The target is a PqqD family protein.

Target sequence: MPLPEHPEKIANLSSEELEGLDEVIYVRPDTGASFSLNLTAAAVLDLCDGKRSRTDIAGIIAGGTGGGTDMTRVCDDVDTILKQFVDCGLIRAAD

Starting nanobody binder, numbered sequentially along the chain: QVQLVESGGGVVQPGRSLRLSCAASGSLKHFDWIGWYRQAPGKQRELVASISITDGNTNYADSVKGRFTISRDNSKNTMYLQMNSLKPEDTAVYYCYAGKILYRSRGSEIYEVYWGQGTQVTVSS

Structure prediction before any mutation:
């Protein structure tokens, strides 16, 4: 599936943090399907605001990891995670 | 498509035992983790016990170690939580859950999770 240029979380996505596990449960309001994301994956989803490009998201993730970061690698990682979010229905499909 | 149904909850006195069951409508072998969470009023849902399907490793919350035992019977697609020496602090809704890894790479993890409806356990005199 093609990735949206400006990824956006679906509307009314609910979440719950699990005590002591550094994971967040997200529940799709339309299907009830539940997904557990660790904090790293949840950070990418949080940046999906419909305004940031995929490259903007990658830049923010890379900035948080310190020096020596391979931007091409980070962009590939972010795109792979975003594909999973499209497949799970956590972000809107490309229009 | 997998449904999880808990049973065995109830009201008991401190120091007594209960055994919870979780029956799955499909094969448990399709999951990577199975286990139990609980939620007391006003608190976040917390892990009680889990089993990794692939290696059989168990994990227990510190508050239940030595008192609770998780087990499973793959032939019946059922898992169990034996709860001994129950305390008022164990009062909660107990949920069974199953998780399947969708993505795990480079520090990022995404699981699909399935929850039962919950069964109430109340420990009071």

All structures and binding effects here are computed predictions, not measurements.

## Mutant 1

True or false: with E to N at position 109 and V to Y at position 113, the binder holds the target less well than the starting design.

Prediction: True, it binds less well. Binder E109 and V113, in the CDR3 loop, originally form backbone hydrogen bonds with target N38 and S34. The mutant cannot be placed reliably, so contacts offer no explanation.

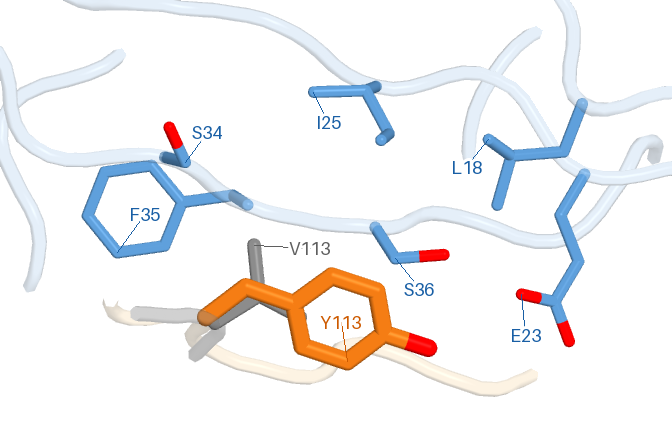
V to Y at position 113 near target S34 and F35, with the old side chain gray, the new orange and target residues blue. These views use one predicted model apiece and draw its polar contacts as dashes; the text follows the consensus of the predictions, so the two can differ.

## Mutant 2

How would R to D at position 106 and I to L at position 110 change the interaction?

Prediction: They likely wouldn't change it. Binder position 106 loses its salt bridge to target D77, while L110 keeps target L37, Q84 and F85 and adds F35. The bridge may be dispensable, or the effects may cancel.

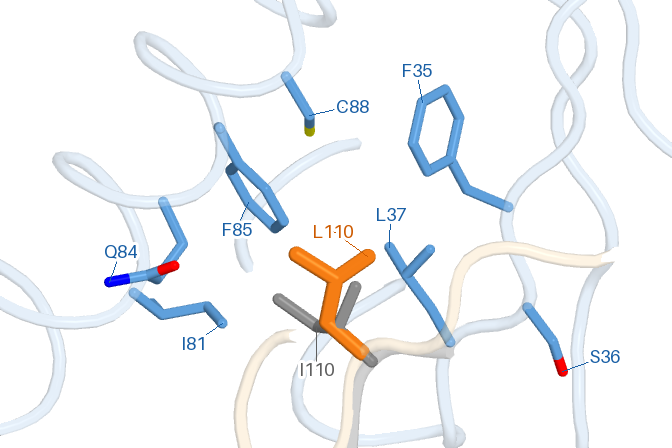
I to L at position 110, near target F35, L37, Q84 and F85.

## Mutant 3

Does S to A at position 108 leave the target bound more firmly?

Prediction: Yes, more firmly. Alanine keeps serine's contact with target I81 and adds A41, while binder G107 gains a backbone hydrogen bond to target T40. A methyl group probably suits this nonpolar spot better than a hydroxyl. This becomes the running best.

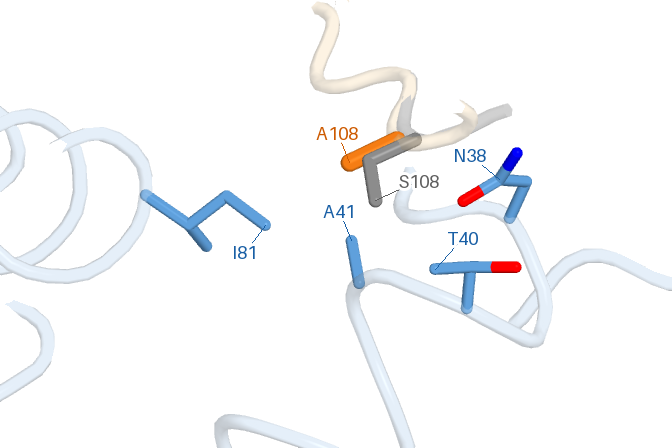
S to A at position 108, near target T40, A41 and I81.

## Mutant 4

True or false: with V to F at position 113, the binder falls behind the running best.

Prediction: True, it binds far less well. Phenylalanine adds target I25 and S36 to valine's S34 and F35, but binder framework residue R45 loses its bonds to target E16 and E19. The bulky ring may shift the whole binder.

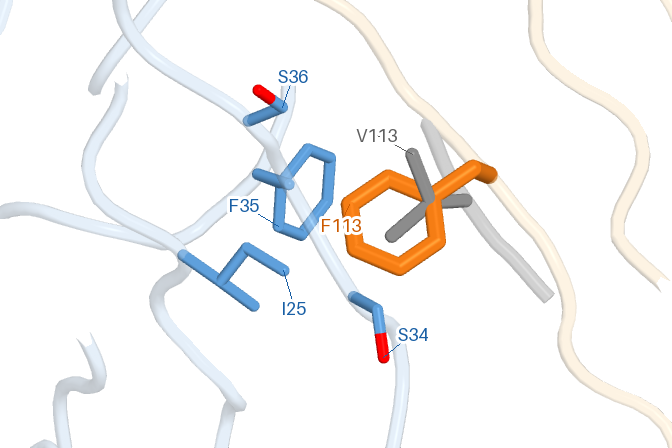
V to F at position 113, near target I25, S34, F35 and S36.

## Mutant 5

How would S to I at position 105 and V to I at position 113 change the interaction?

Prediction: They would weaken it greatly. Binder position 105 has no lasting contact either way, and 113 trades target F35 for S36. Binder Y37, R45 and A108 each lose a contact. Neither replacement can be singled out here.

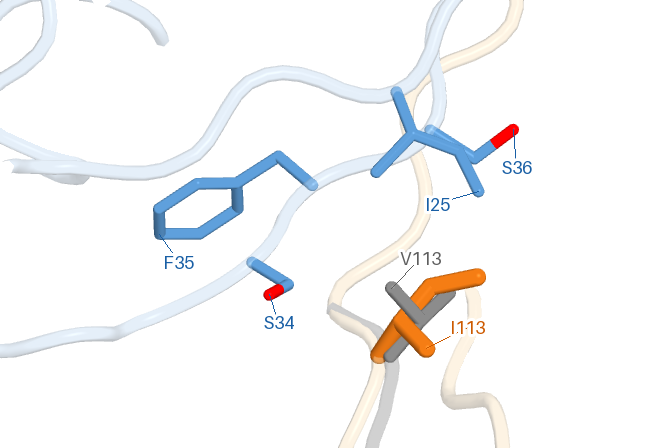
V to I at position 113, near target S34, F35 and S36.

## Mutant 6

Do you expect Y to L at position 103 to give a firmer hold than the running best?

Prediction: No, about as firm. Leucine lies against target T80, I81 and Q84 as tyrosine does, suggesting the aromatic ring is unnecessary. The running best keeps tyrosine.

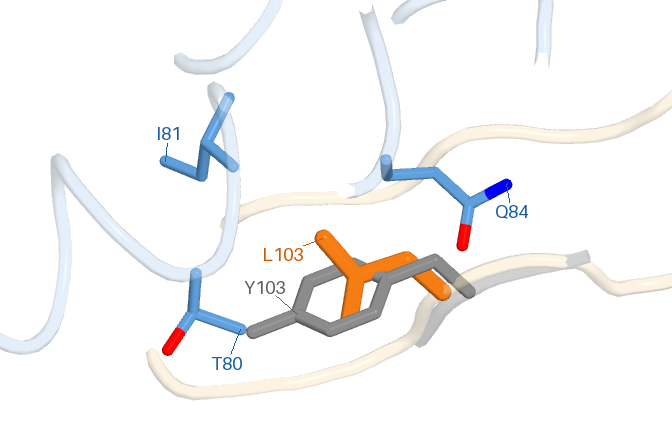
Y to L at position 103, near target T80, I81 and Q84.

## Mutant 7

True or false: with G to K at position 99 and V to I at position 113, the binder no longer binds as well as the running best.

Prediction: False; it binds better now. Unlike glycine, binder K99 reaches target E23 and forms a salt bridge, and binder E109 no longer sits near that like charge. Position 113 keeps its contacts, so charge pairing is the likelier cause. Both replacements carry forward.

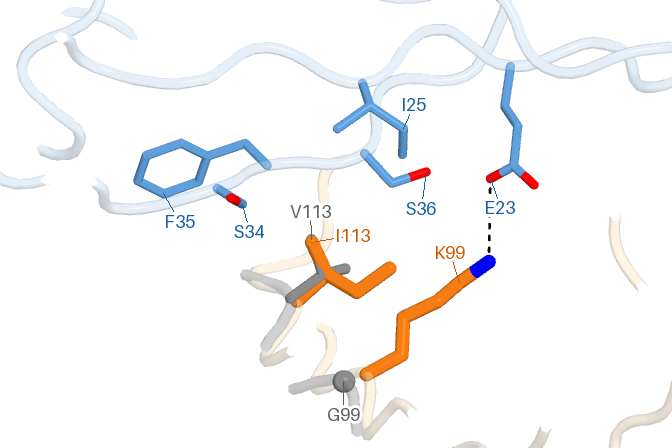
G to K at position 99 and V to I at position 113, near target E23, S34 and F35.

## Mutant 8

How would S to I at position 105, on its own, change the interaction?

Prediction: It would weaken it. Neither residue steadily touches the target, so contacts do not explain this. Serine may better suit the loop's shape or exposure to water.

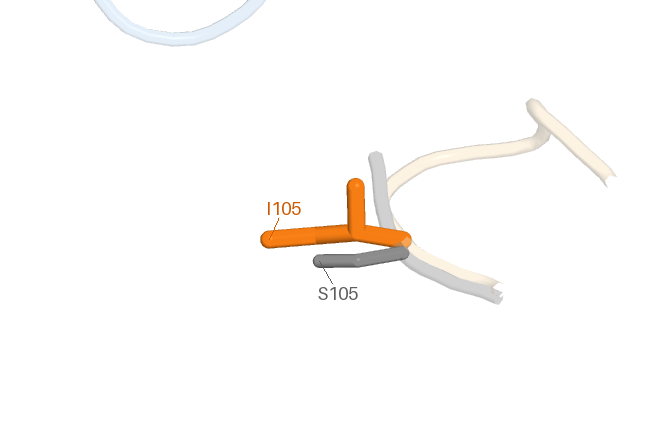
S to I at position 105, with no target residue close enough to draw.

## Mutant 9

Is the target held more firmly with T to A at position 54?

Prediction: No, about as firmly. This CDR2 position makes no persistent target contact with either side chain, which probably explains its tolerance. Threonine stays.

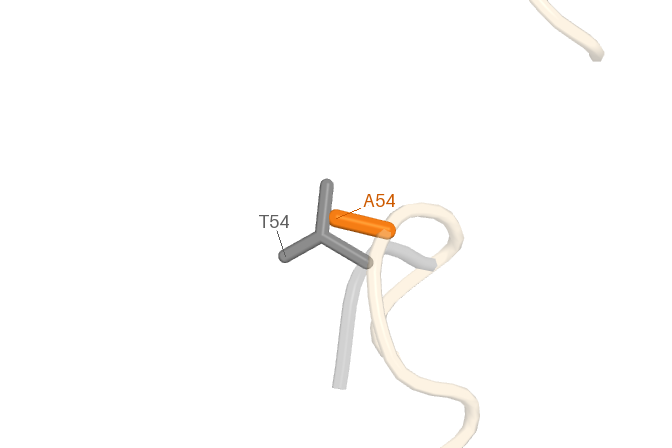
T to A at position 54, with no target residue nearby.

## Mutant 10

True or false: with A to V at position 108 and I to P at position 110, binding falls below the running best.

Prediction: True, far below. Beforehand, binder A108 touches target A41 and I81, and binder I110 touches target L37 and F85. Afterward, no dependable arrangement emerges. Proline may distort the backbone that pairs with the target's strand, though valine could contribute.

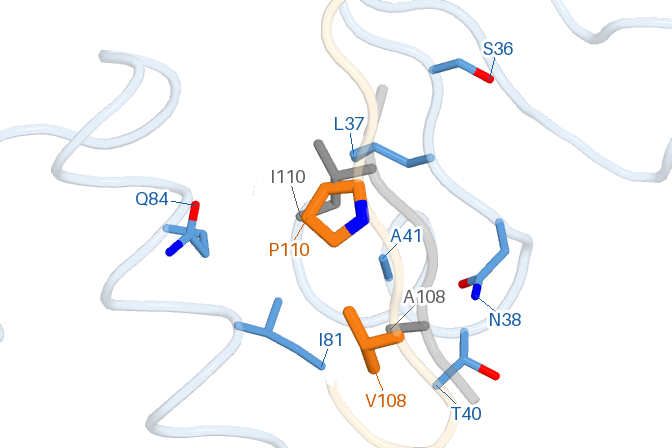
A to V at position 108 and I to P at position 110, near target L37, A41 and I81.

## Mutant 11

How would G to Q at position 107 change the interaction?

Prediction: It likely wouldn't. The hydrogen bonds to target N38 and T40 persist, presumably because they use the binder's backbone. Binder R106 loses its bridge to target D77 without evident cost. Glycine stays.

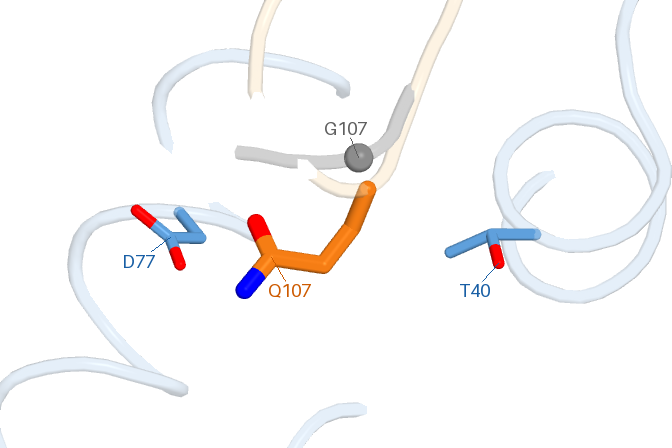
G to Q at position 107, near target T40 and D77.

## Mutant 12

Would you expect R to Y at position 106 to tighten the binder's grip?

Prediction: No, it stays similar. Tyrosine gives up the salt bridge but rests against target D77 and T80, again suggesting that this charge is optional. Arginine stays.

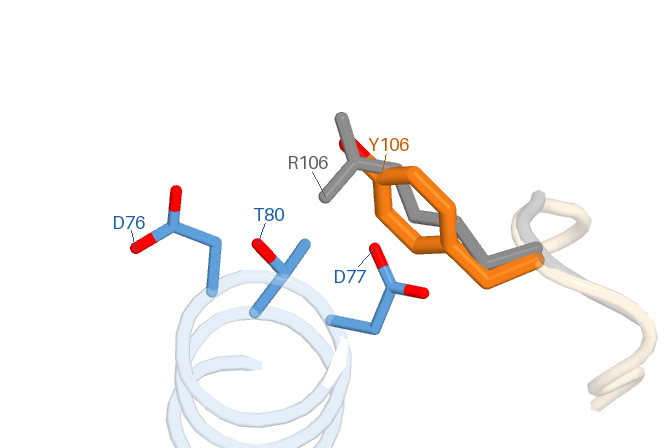
R to Y at position 106, near target D77 and T80.

## Mutant 13

True or false: with Y to L at position 103 and E to R at position 112, the binder binds less well than the running best.

Prediction: False; it binds better. Binder R112 keeps target F35, adds A33 and hydrogen-bonds to the backbone of S34. Binder L103 retains tyrosine's contacts and made little difference in mutant 6, so arginine probably supplies the gain. Both carry forward.

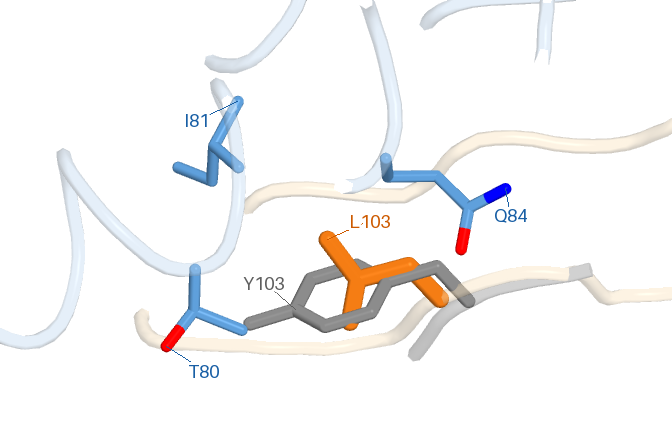
Y to L at position 103, beside target T80, I81 and Q84.

## Mutant 14

How would L to P at position 103 change the interaction?

Prediction: It would weaken it. Leucine's packing against target T80, I81 and Q84 gives way to a backbone hydrogen bond with Q84. Unlike leucine or tyrosine, proline seems unable to cover this helix face.

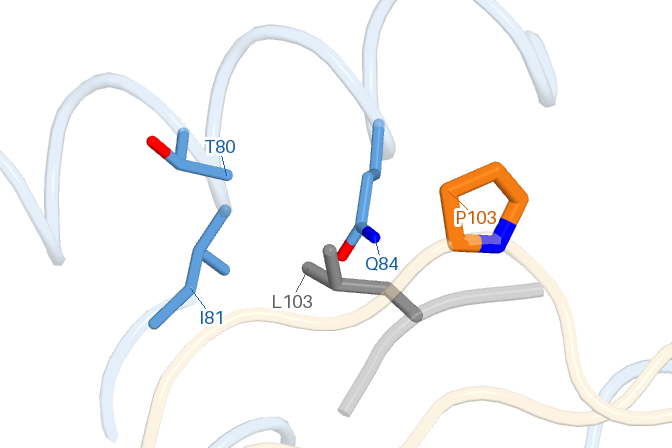
L to P at position 103, near target T80, I81 and Q84.

## Mutant 15

Do G to T at position 107 and I to Q at position 113 leave the target bound more firmly?

Prediction: No, about as firmly. Binder T107 adds a backbone hydrogen bond to target T40. Binder Q113 loses target I25 and F35 but keeps its backbone pairing with S34, which may matter more. Neither replacement is kept.

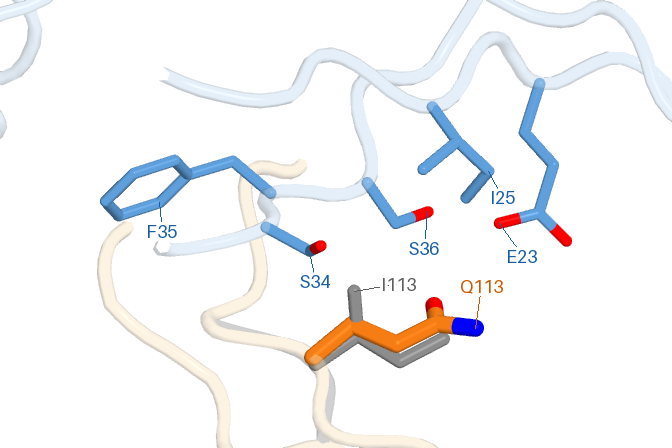
I to Q at position 113, near target I25, S34 and F35.

## Mutant 16

True or false: with A to Y at position 108 and Y to Q at position 111, the binder loses ground to the running best.

Prediction: False; it binds about as well. Binder Y108 keeps target T40, A41 and I81 and adds D77, so a ring apparently fits. Binder Q111 preserves the backbone pairing with target S36. Neither carries forward.

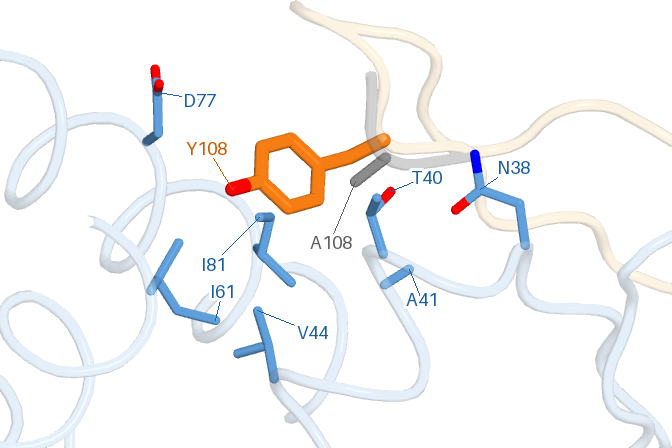
A to Y at position 108, near target T40, A41, D77 and I81.

## Mutant 17

How would I to V at position 113 change the interaction?

Prediction: It likely wouldn't change it. Valine trades target I25 for S36 while keeping S34 and F35. This reversal points to binder K99 as the source of mutant 7's gain. Isoleucine stays.

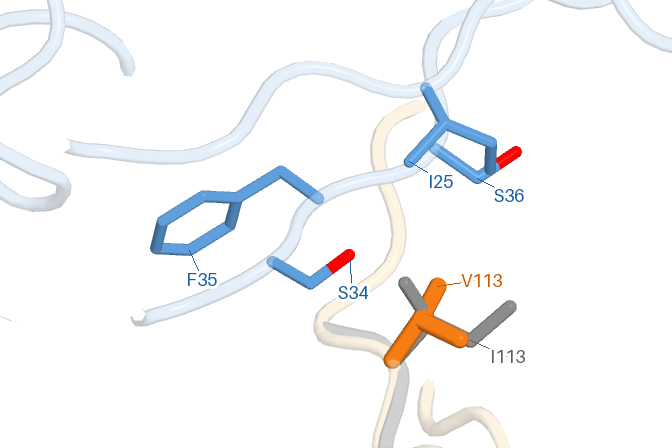
I to V at position 113, near target I25, S34, F35 and S36.

## What the target wants

The overall best is mutant 13, predicted to bind far better than the start. It carries the new residues K99, L103, A108, R112 and I113.

Final sequence: QVQLVESGGGVVQPGRSLRLSCAASGSLKHFDWIGWYRQAPGKQRELVASISITDGNTNYADSVKGRFTISRDNSKNTMYLQMNSLKPEDTAVYYCYAKKILLRSRGAEIYRIYWGQGTQVTVSS

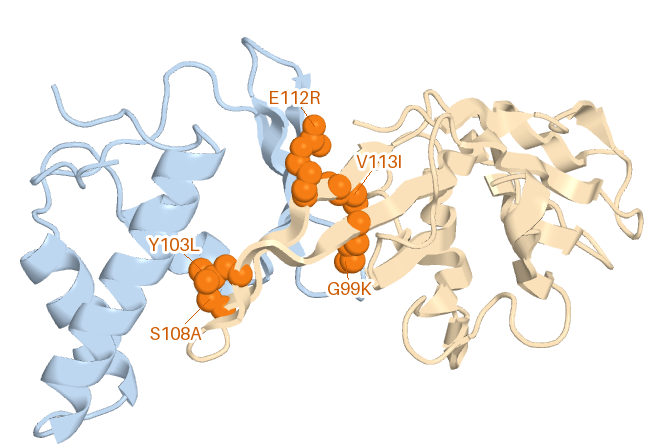
The final complex, with the target pale blue, the binder pale orange and side chains that differ from the start as orange spheres.

The predictions favor a CDR3 whose backbone at 109, 111 and 113 pairs with target strand residues N38, S36 and S34, supported by binder framework Y37 and R45 around target E16 to E23. They favor nonpolar packing beside that strand: leucine or tyrosine at binder position 103, alanine over serine at 108, and isoleucine or leucine at 110. Lysine at 99, facing target E23, and arginine at 112, reaching target A33 and S34, both appear helpful. Binder positions 106 and 107 accept varied side chains.

The predictions argue against an aromatic ring at binder position 113, where valine or isoleucine serves, and against isoleucine at 105, proline at 103 and possibly proline at 110.